Antibody recognition of a Bacillus DUF2187 domain-containing protein

An arginine supplies the only positively charged side chain at this site on a DUF2187 domain-containing protein from Bacillus. It rises from a surface of strands bearing valines and tyrosines, bordered by loops and a helical glutamate.

Target sequence: MEKIITVKTGDYVQFPYHDNPSLKLTGYVVNVLTNTIVVDVSEILQIQENELIEIRQVVKHGCYERISKHGEKSIS

Starting antibody Fv: VH: QVQLVQSGAEVKKPGSSVKVSCKASGGSFRNYFYHWVRQAPGQGLEWMGEILPLDDHIDYNQRFKGRVTITADESTSTAYMELSSLRSEDTAVYYCARSSLSKSYGGMDIWGQGTLVTVSS VL: DIVMTQTPLSLSVTPGQPASISCRSSQSLLLGGRLNLLHWYLQKPGQSPQLLIYEASNRASGVPDRFSGSGSGTDFTLKISRVEAEDVGVYYCMQAFEKPFTFGQGTKLEIK

Predicted complex (target, then binder):
Amino acid sequence: MEKIITVKTGDYVQFPYHDNPSLKLTGYVVNVLTNTIVVDVSEILQIQENELIEIRQVVKHGCYERISKHGEKSIS
Amino acid sequence: QVQLVQSGAEVKKPGSSVKVSCKASGGSFRNYFYHWVRQAPGQGLEWMGEILPLDDHIDYNQRFKGRVTITADESTSTAYMELSSLRSEDTAVYYCARSSLSKSYGGMDIWGQGTLVTVSS
Amino acid sequence: DIVMTQTPLSLSVTPGQPASISCRSSQSLLLGGRLNLLHWYLQKPGQSPQLLIYEASNRASGVPDRFSGSGSGTDFTLKISRVEAEDVGVYYCMQAFEKPFTFGQGTKLEIK
Repeated sequence: MEKIITVKTGDYVQFPYHDNPSLKLTGYVVNVLTNTIVVDVSEILQIQENELIEIRQVVKHGCYERISKHGEKSIS
Repeated sequence: QVQLVQSGAEVKKPGSSVKVSCKASGGSFRNYFYHWVRQAPGQGLEWMGEILPLDDHIDYNQRFKGRVTITADESTSTAYMELSSLRSEDTAVYYCARSSLSKSYGGMDIWGQGTLVTVSS
Repeated sequence: DIVMTQTPLSLSVTPGQPASISCRSSQSLLLGGRLNLLHWYLQKPGQSPQLLIYEASNRASGVPDRFSGSGSGTDFTLKISRVEAEDVGVYYCMQAFEKPFTFGQGTKLEIK
């Protein structure tokens, strides 16, 4: 079954953090791979002072939502 | 610590194929991109393609896509590049190189020693 | 393909003097308004390339602080504050913004 991938590099996404799914992370896509994307979350980490979270996160397709830079859900 | 060790130099005839190996030691093999970059004598660097075993991801430079095949064997921690339909202009040193999935996208921080492939009649 | 243009192509420097190498791309390498996907490599005579600077301005592990990278978008610079004999070789910039990754033509640095 062909997976339709609509996100591209530079797009902003939101997704639940692996180690704490109640924490939603926001970042921009650095790479689109076959089964995952790589997301840079450094912008959100500059605001939060709580934990050491890796600045690049790997997220499976289907586990993120494309958003605007201001956190609004993208309509596409 | 982390090393990429490539197979030895090869002399090939036009029209044949060559398969170069790149054995990685240290660390997890499947979590890194492995790139192939070539350098013709006295010339610059040319990216040929990459593989990320973790994601079954392979991407080729379009000018080689019809002739280059990149594979990886996780059981031996070895990446391979096969170039077919060789021409004299394919004479070059072929490097494998590694880049991080998460730290520096596309920054190749570990390089193999290179494999000279000479294509001559 | 993104074309990477280096200037100068050859540079002869007296030991202890600064050196500067320019790299220009045919389109912006700035991803997400923050990340410049431009890397610098040094290939010393007879050796494999080695990473010097990643993402425009970050020194790779073990690289002396006399090397610095700067720039954004389409215009990037590698500076060596005081050239030493071991700095001889060919310097390449490379973009990782889109596939295929492409290199500049190289800048050969020699000691006067």

Residues are numbered sequentially along each chain, and those marked VH or VL belong to the binder. All structures and shifts in binding described here are computed, and none has been checked by measurement. Each candidate is made from the incumbent, the best design so far, and compared with it.

1. Note on VL L31F: predicted binding goes down. An aromatic ring replaces a branched aliphatic side chain in CDR-L1. Neither this candidate nor the starting design can be placed reliably on the target, so contacts offer no explanation.

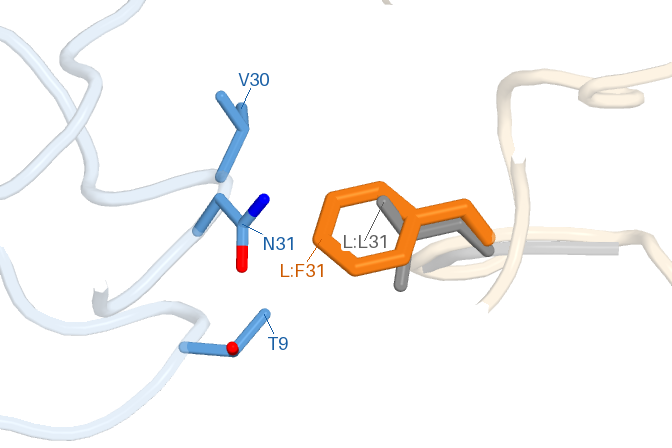
VL L31F near target Thr9, Val30 and Asn31, with the old binder laid onto the new pose, the old side chain gray, the new one orange and target residues blue. In every panel, a dashed line is a polar contact in that particular model; the description keeps to bonds found in a majority of the models.

2. If the binder undergoes VH D55N/VL L31V, its complex is expected to form less readily. CDR-H2 loses a negative charge while a CDR-L1 side chain shortens. The binding geometry stays uncertain, and the cost cannot be assigned to either change.

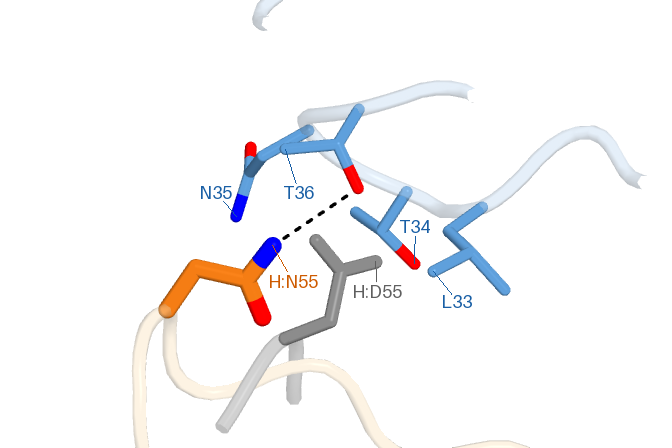
VH D55N beside target Leu33, Thr34, Asn35 and Thr36.

3. The VL G32L variant is predicted to bind worse. Leucine adds hydrophobic bulk to CDR-L1 and removes glycine's backbone freedom, but without a dependable structure the cause remains open. The starting design is still the incumbent.

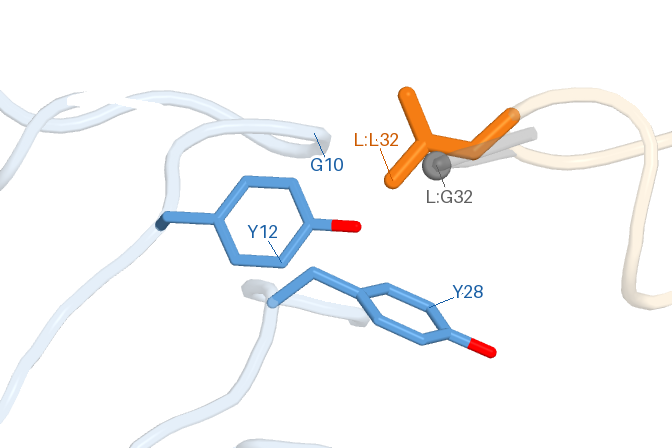
VL G32L with target Gly10, Tyr12 and Tyr28.

4. Consider VL G32S, which tends to improve modelled binding. With glycine the complex has no settled arrangement; now serine hydrogen-bonds to the backbone of target Gly10 and rests against Tyr12 and Tyr28. A small hydroxyl-bearing side chain plausibly helps seat the loop here. This candidate becomes the incumbent.

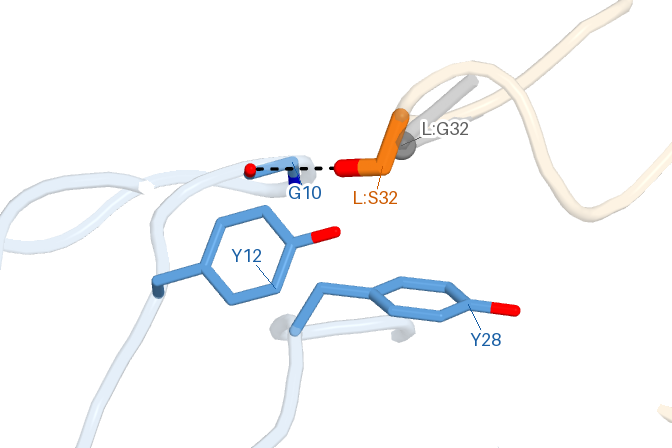
VL G32S with target Gly10, Tyr12 and Tyr28.

5. Note on VH D56Y: computed binding stays put. Aspartate and tyrosine both merely graze target Thr34, which suggests that this CDR-H2 side chain is too peripheral for its size or charge to matter much. The change is not kept.

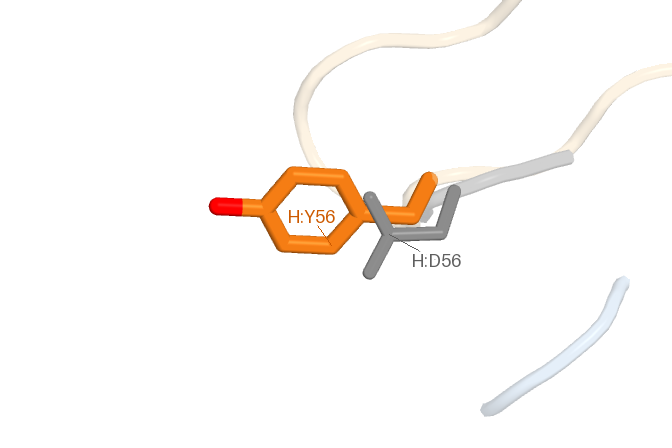
VH D56Y, with no target residue close enough to be drawn.

6. If the binder undergoes VH D55Y, its complex is predicted to form far less readily. This CDR-H2 aspartate nestles against target Leu33, Thr34 and Asn35, hydrogen-bonding to the backbone of the latter two and to Thr36; its own backbone also bonds to Asn35. With tyrosine, no reliable arrangement emerges. A bulky ring probably cannot replace a compact carboxylate in this loop, and aspartate stays.

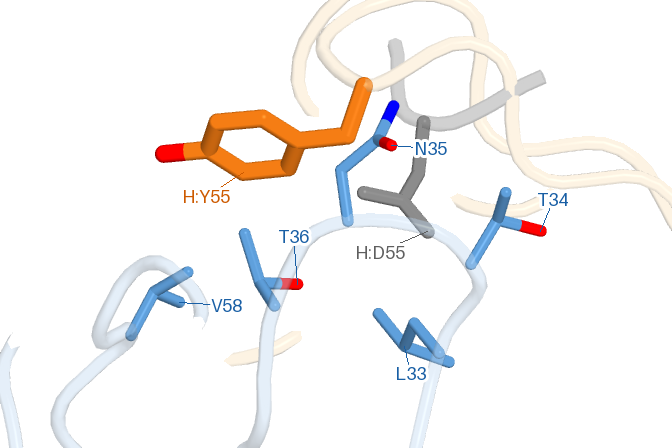
VH D55Y among target Leu33, Thr34, Asn35, Thr36 and Val58.

7. The VL L35Q variant binds far worse in the prediction. The CDR-L1 leucine lies against target Tyr28 and Val30, whereas the glutamine candidate cannot be positioned with confidence. A polar amide seems a poor match for this nonpolar patch, and the incumbent stands.

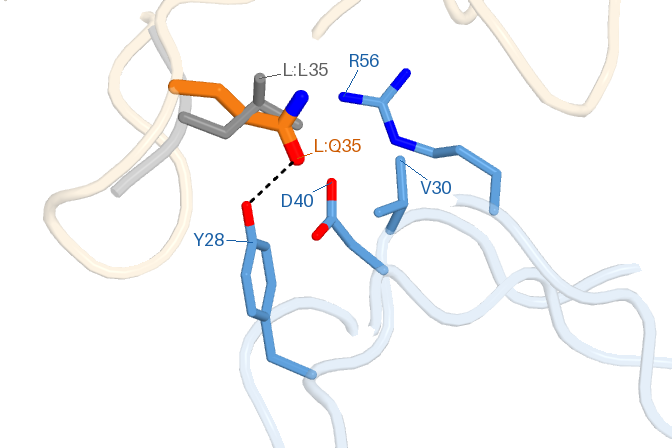
VL L35Q near target Tyr28, Val30, Asp40 and Arg56.

8. Consider VH L54F/L101I, which improves predicted binding. In CDR-H2, VH Leu54 has no lasting contact, while phenylalanine just reaches target Thr36 and Val58. In CDR-H3, VH Leu101 rests on target Val58, while isoleucine brushes both Val38 and Val58. Broader hydrophobic coverage of the strands may account for the gain, though neither change can claim it alone. Both are carried forward.

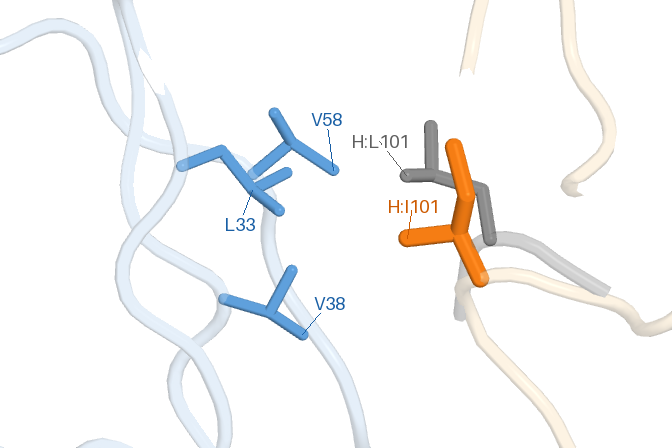
VH L101I with target Leu33, Val38 and Val58.

9. Note on VL L35E: modelled binding goes down sharply. Leucine's contact with target Tyr28 and Val30 gives way to an uncertain complex. Burying a carboxylate there would probably cost hydration with little in return. Leucine is retained.

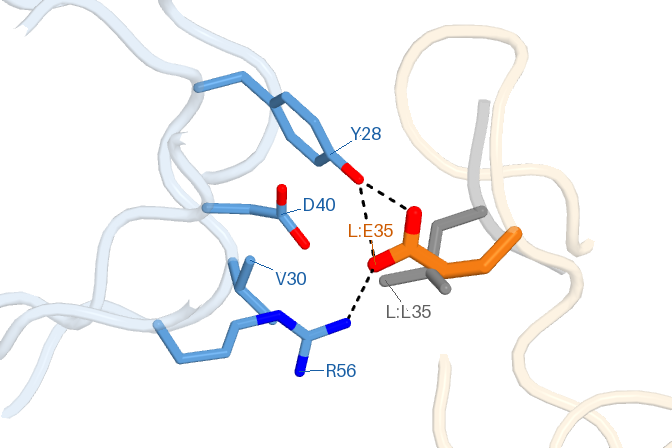
VL L35E near target Tyr28, Val30, Asp40 and Arg56.

10. If the binder undergoes VH S102T, its complex is expected to form more readily. The CDR-H3 serine only skims target Glu54 and Arg56; threonine sits against Arg56 and hydrogen-bonds to it through the binder's backbone. The added methyl group may both supply contact surface and steady the loop. This candidate is the new incumbent.

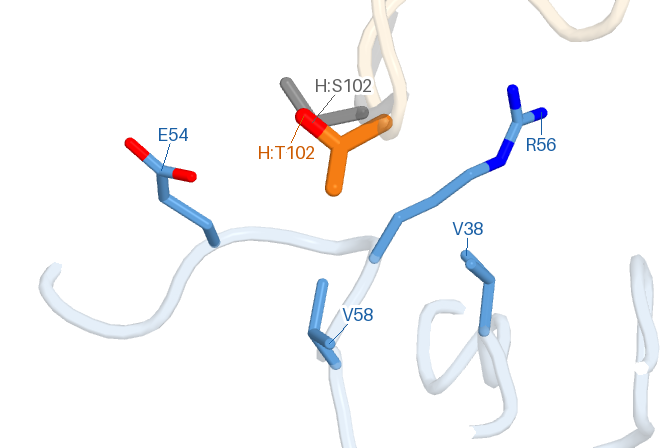
VH S102T among target Val38, Glu54, Arg56 and Val58.

11. The VL L35W variant is computed to bind far worse. Leucine fits against target Tyr28 and Val30, but tryptophan leaves the binder without a trustworthy placement. Taken with glutamine and glutamate, this suggests that the position needs moderate size as well as nonpolar character. The incumbent holds.

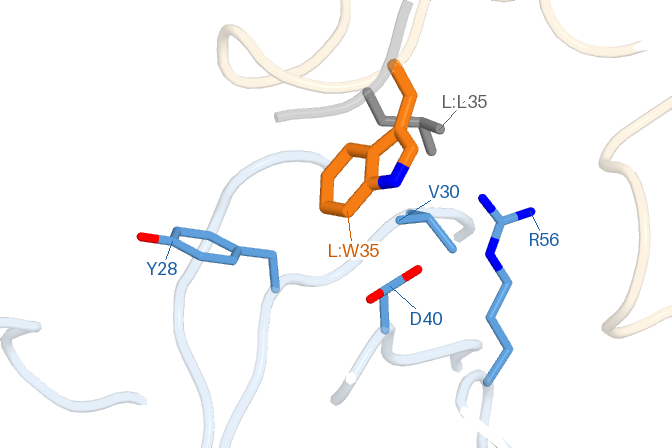
VL L35W near target Tyr28, Val30, Asp40 and Arg56.

12. Consider VH L52K, which greatly worsens predicted binding. The CDR-H2 leucine makes only glancing contact with target Leu33, yet with lysine the complex becomes ill defined. So light a contact does not explain so large a loss; the charge may be unwelcome near a hydrophobic surface, or may disturb the binder's loop. The change is dropped.

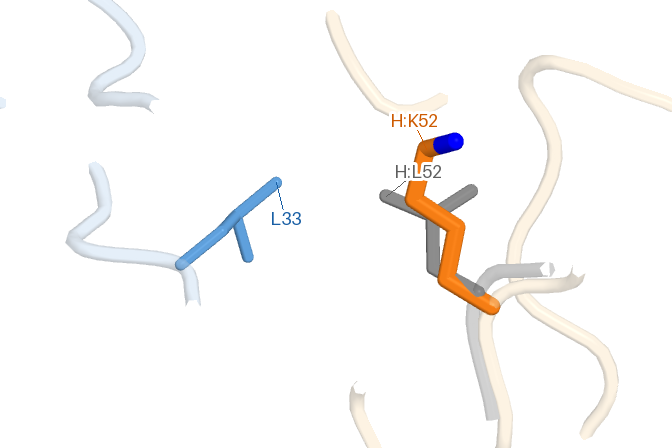
VH L52K beside target Leu33.

13. Note on VL S32I: expected binding stays about level. In the incumbent, serine hydrogen-bonds to target Tyr12 and leans on Tyr28; isoleucine instead lies against Gly10 and Tyr28. Elsewhere, VH Phe54 settles onto target Thr36, and VL Arg34 leaves target Tyr28. New packing may offset the lost interactions, though it is unclear why leucine fares poorly here in the starting design. Serine stays.

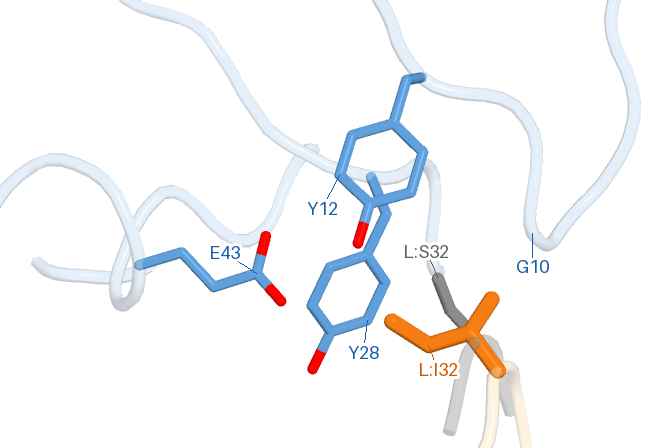
VL S32I with target Gly10, Tyr12, Tyr28 and Glu43.

14. If the binder undergoes VL E55Q, the modelled complex forms much less readily. The CDR-L2 glutamate makes a salt bridge with target Arg56, which glutamine scarcely contacts, and the backbone of VH Asp56 loses its hydrogen bond to target Thr34. Because the two side chains are nearly the same shape, charge is the likely cause. Glutamate is kept.

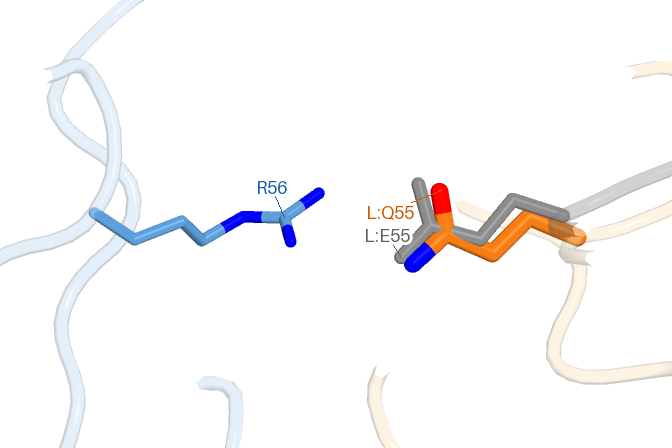
VL E55Q beside target Arg56.

15. The VH Y105L variant is predicted to bind better. The CDR-H3 tyrosine covers target Val30 and Asn31, whereas leucine meets Val30 and Arg56, and VH Phe54 closes onto target Thr36. Backbone hydrogen bonds from VH Asp56 to target Thr34 and from VH Lys103 to target Arg56 disappear, as does the contact of VL Leu35 with target Val30. The smaller side chain may allow a fit that outweighs these losses. This candidate takes over as incumbent.

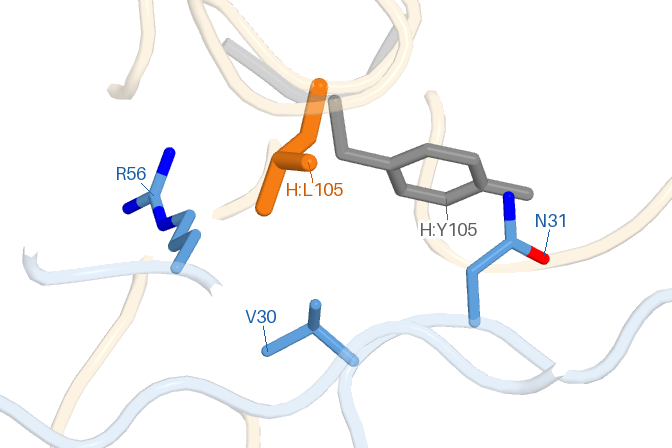
VH Y105L among target Val30, Asn31 and Arg56.

16. Consider VL G33P, which tends to leave computed binding alone. The CDR-L1 glycine has no persistent partner, and proline only grazes target Glu43. VL Ser32 shifts its hydrogen bond from target Tyr12 to Tyr28, while VL Leu31 and VL Arg34 lose their packing against target Gly10 and Tyr28, respectively. The loop appears to rearrange without net benefit, so glycine remains.

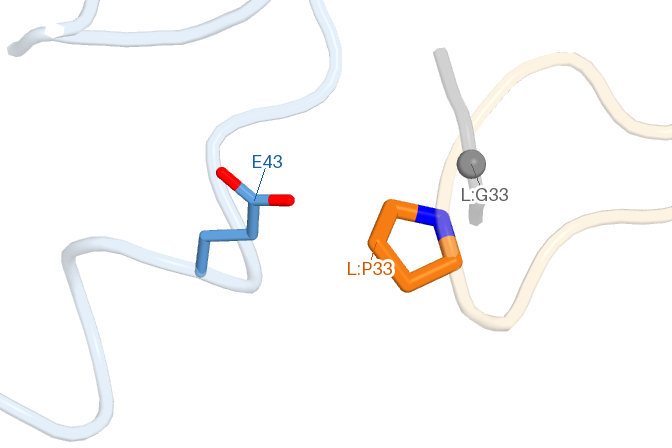
VL G33P beside target Glu43.

17. Note on VH F54L/T102Y: predicted binding falls steeply. Returning to leucine at VH position 54 gives up contact with target Thr36 and Val58. The new tyrosine preserves threonine's packing and backbone hydrogen bond with target Arg56 and also reaches Val58. Meanwhile VH Ile101 settles against target Val38, and VL Ser32 moves its hydrogen bond from target Tyr12 to the Gly10 backbone. Loss of the phenyl ring or crowding by tyrosine could be responsible, and the two cannot be separated. Neither change is kept.

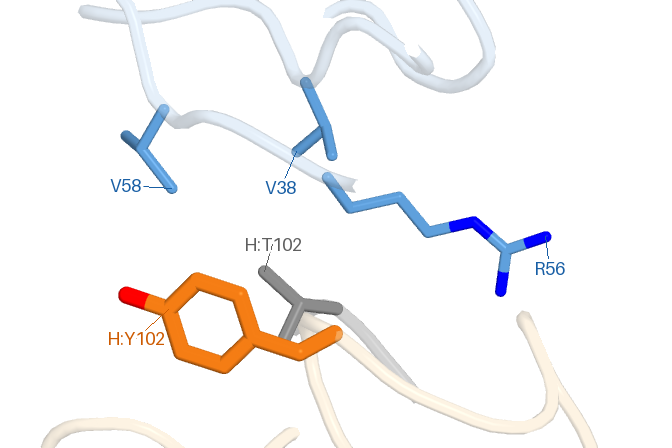
VH T102Y with target Val38, Arg56 and Val58.

The best design overall is candidate 15, which carries VH L54F/L101I/S102T/Y105L and VL G32S. It is predicted to bind far better than the start, with moderate confidence in its modelled interface.

Final sequence: VH: QVQLVQSGAEVKKPGSSVKVSCKASGGSFRNYFYHWVRQAPGQGLEWMGEILPFDDHIDYNQRFKGRVTITADESTSTAYMELSSLRSEDTAVYYCARSSITKSLGGMDIWGQGTLVTVSS VL: DIVMTQTPLSLSVTPGQPASISCRSSQSLLLSGRLNLLHWYLQKPGQSPQLLIYEASNRASGVPDRFSGSGSGTDFTLKISRVEAEDVGVYYCMQAFEKPFTFGQGTKLEIK

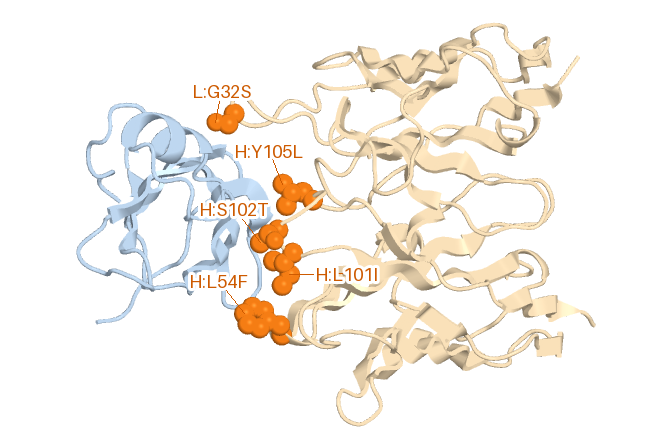
The whole final complex, with the target pale blue, the binder pale orange and side chains that differ from the start as orange spheres.

The predictions favor a binder that meets target Arg56 with both charge and shape: a carboxylate at VL Glu55, a backbone hydrogen bond and packing from VH Thr102, and an aliphatic side chain at VH Leu105. At the target's Leu33 to Thr36 segment they favor the compact hydrogen-bond acceptor VH Asp55, with rings around it. VH Phe33 and VH His57 lie against target Leu33, and VH Phe54, favored jointly with VH Ile101, covers target Thr36 and Val58.

Around target Tyr28 and Val30, the predictions favor leucines at VL positions 31 and 35. Nearby, VL Arg34 pairs with target Glu43, and VL position 32 does about equally well with serine or isoleucine. The changes they most disfavor are neutralizing VL Glu55, putting a bulky ring in place of VH Asp55, introducing lysine at VH Leu52, combining VH F54L with T102Y, and making VL Leu35 polar, charged or much larger.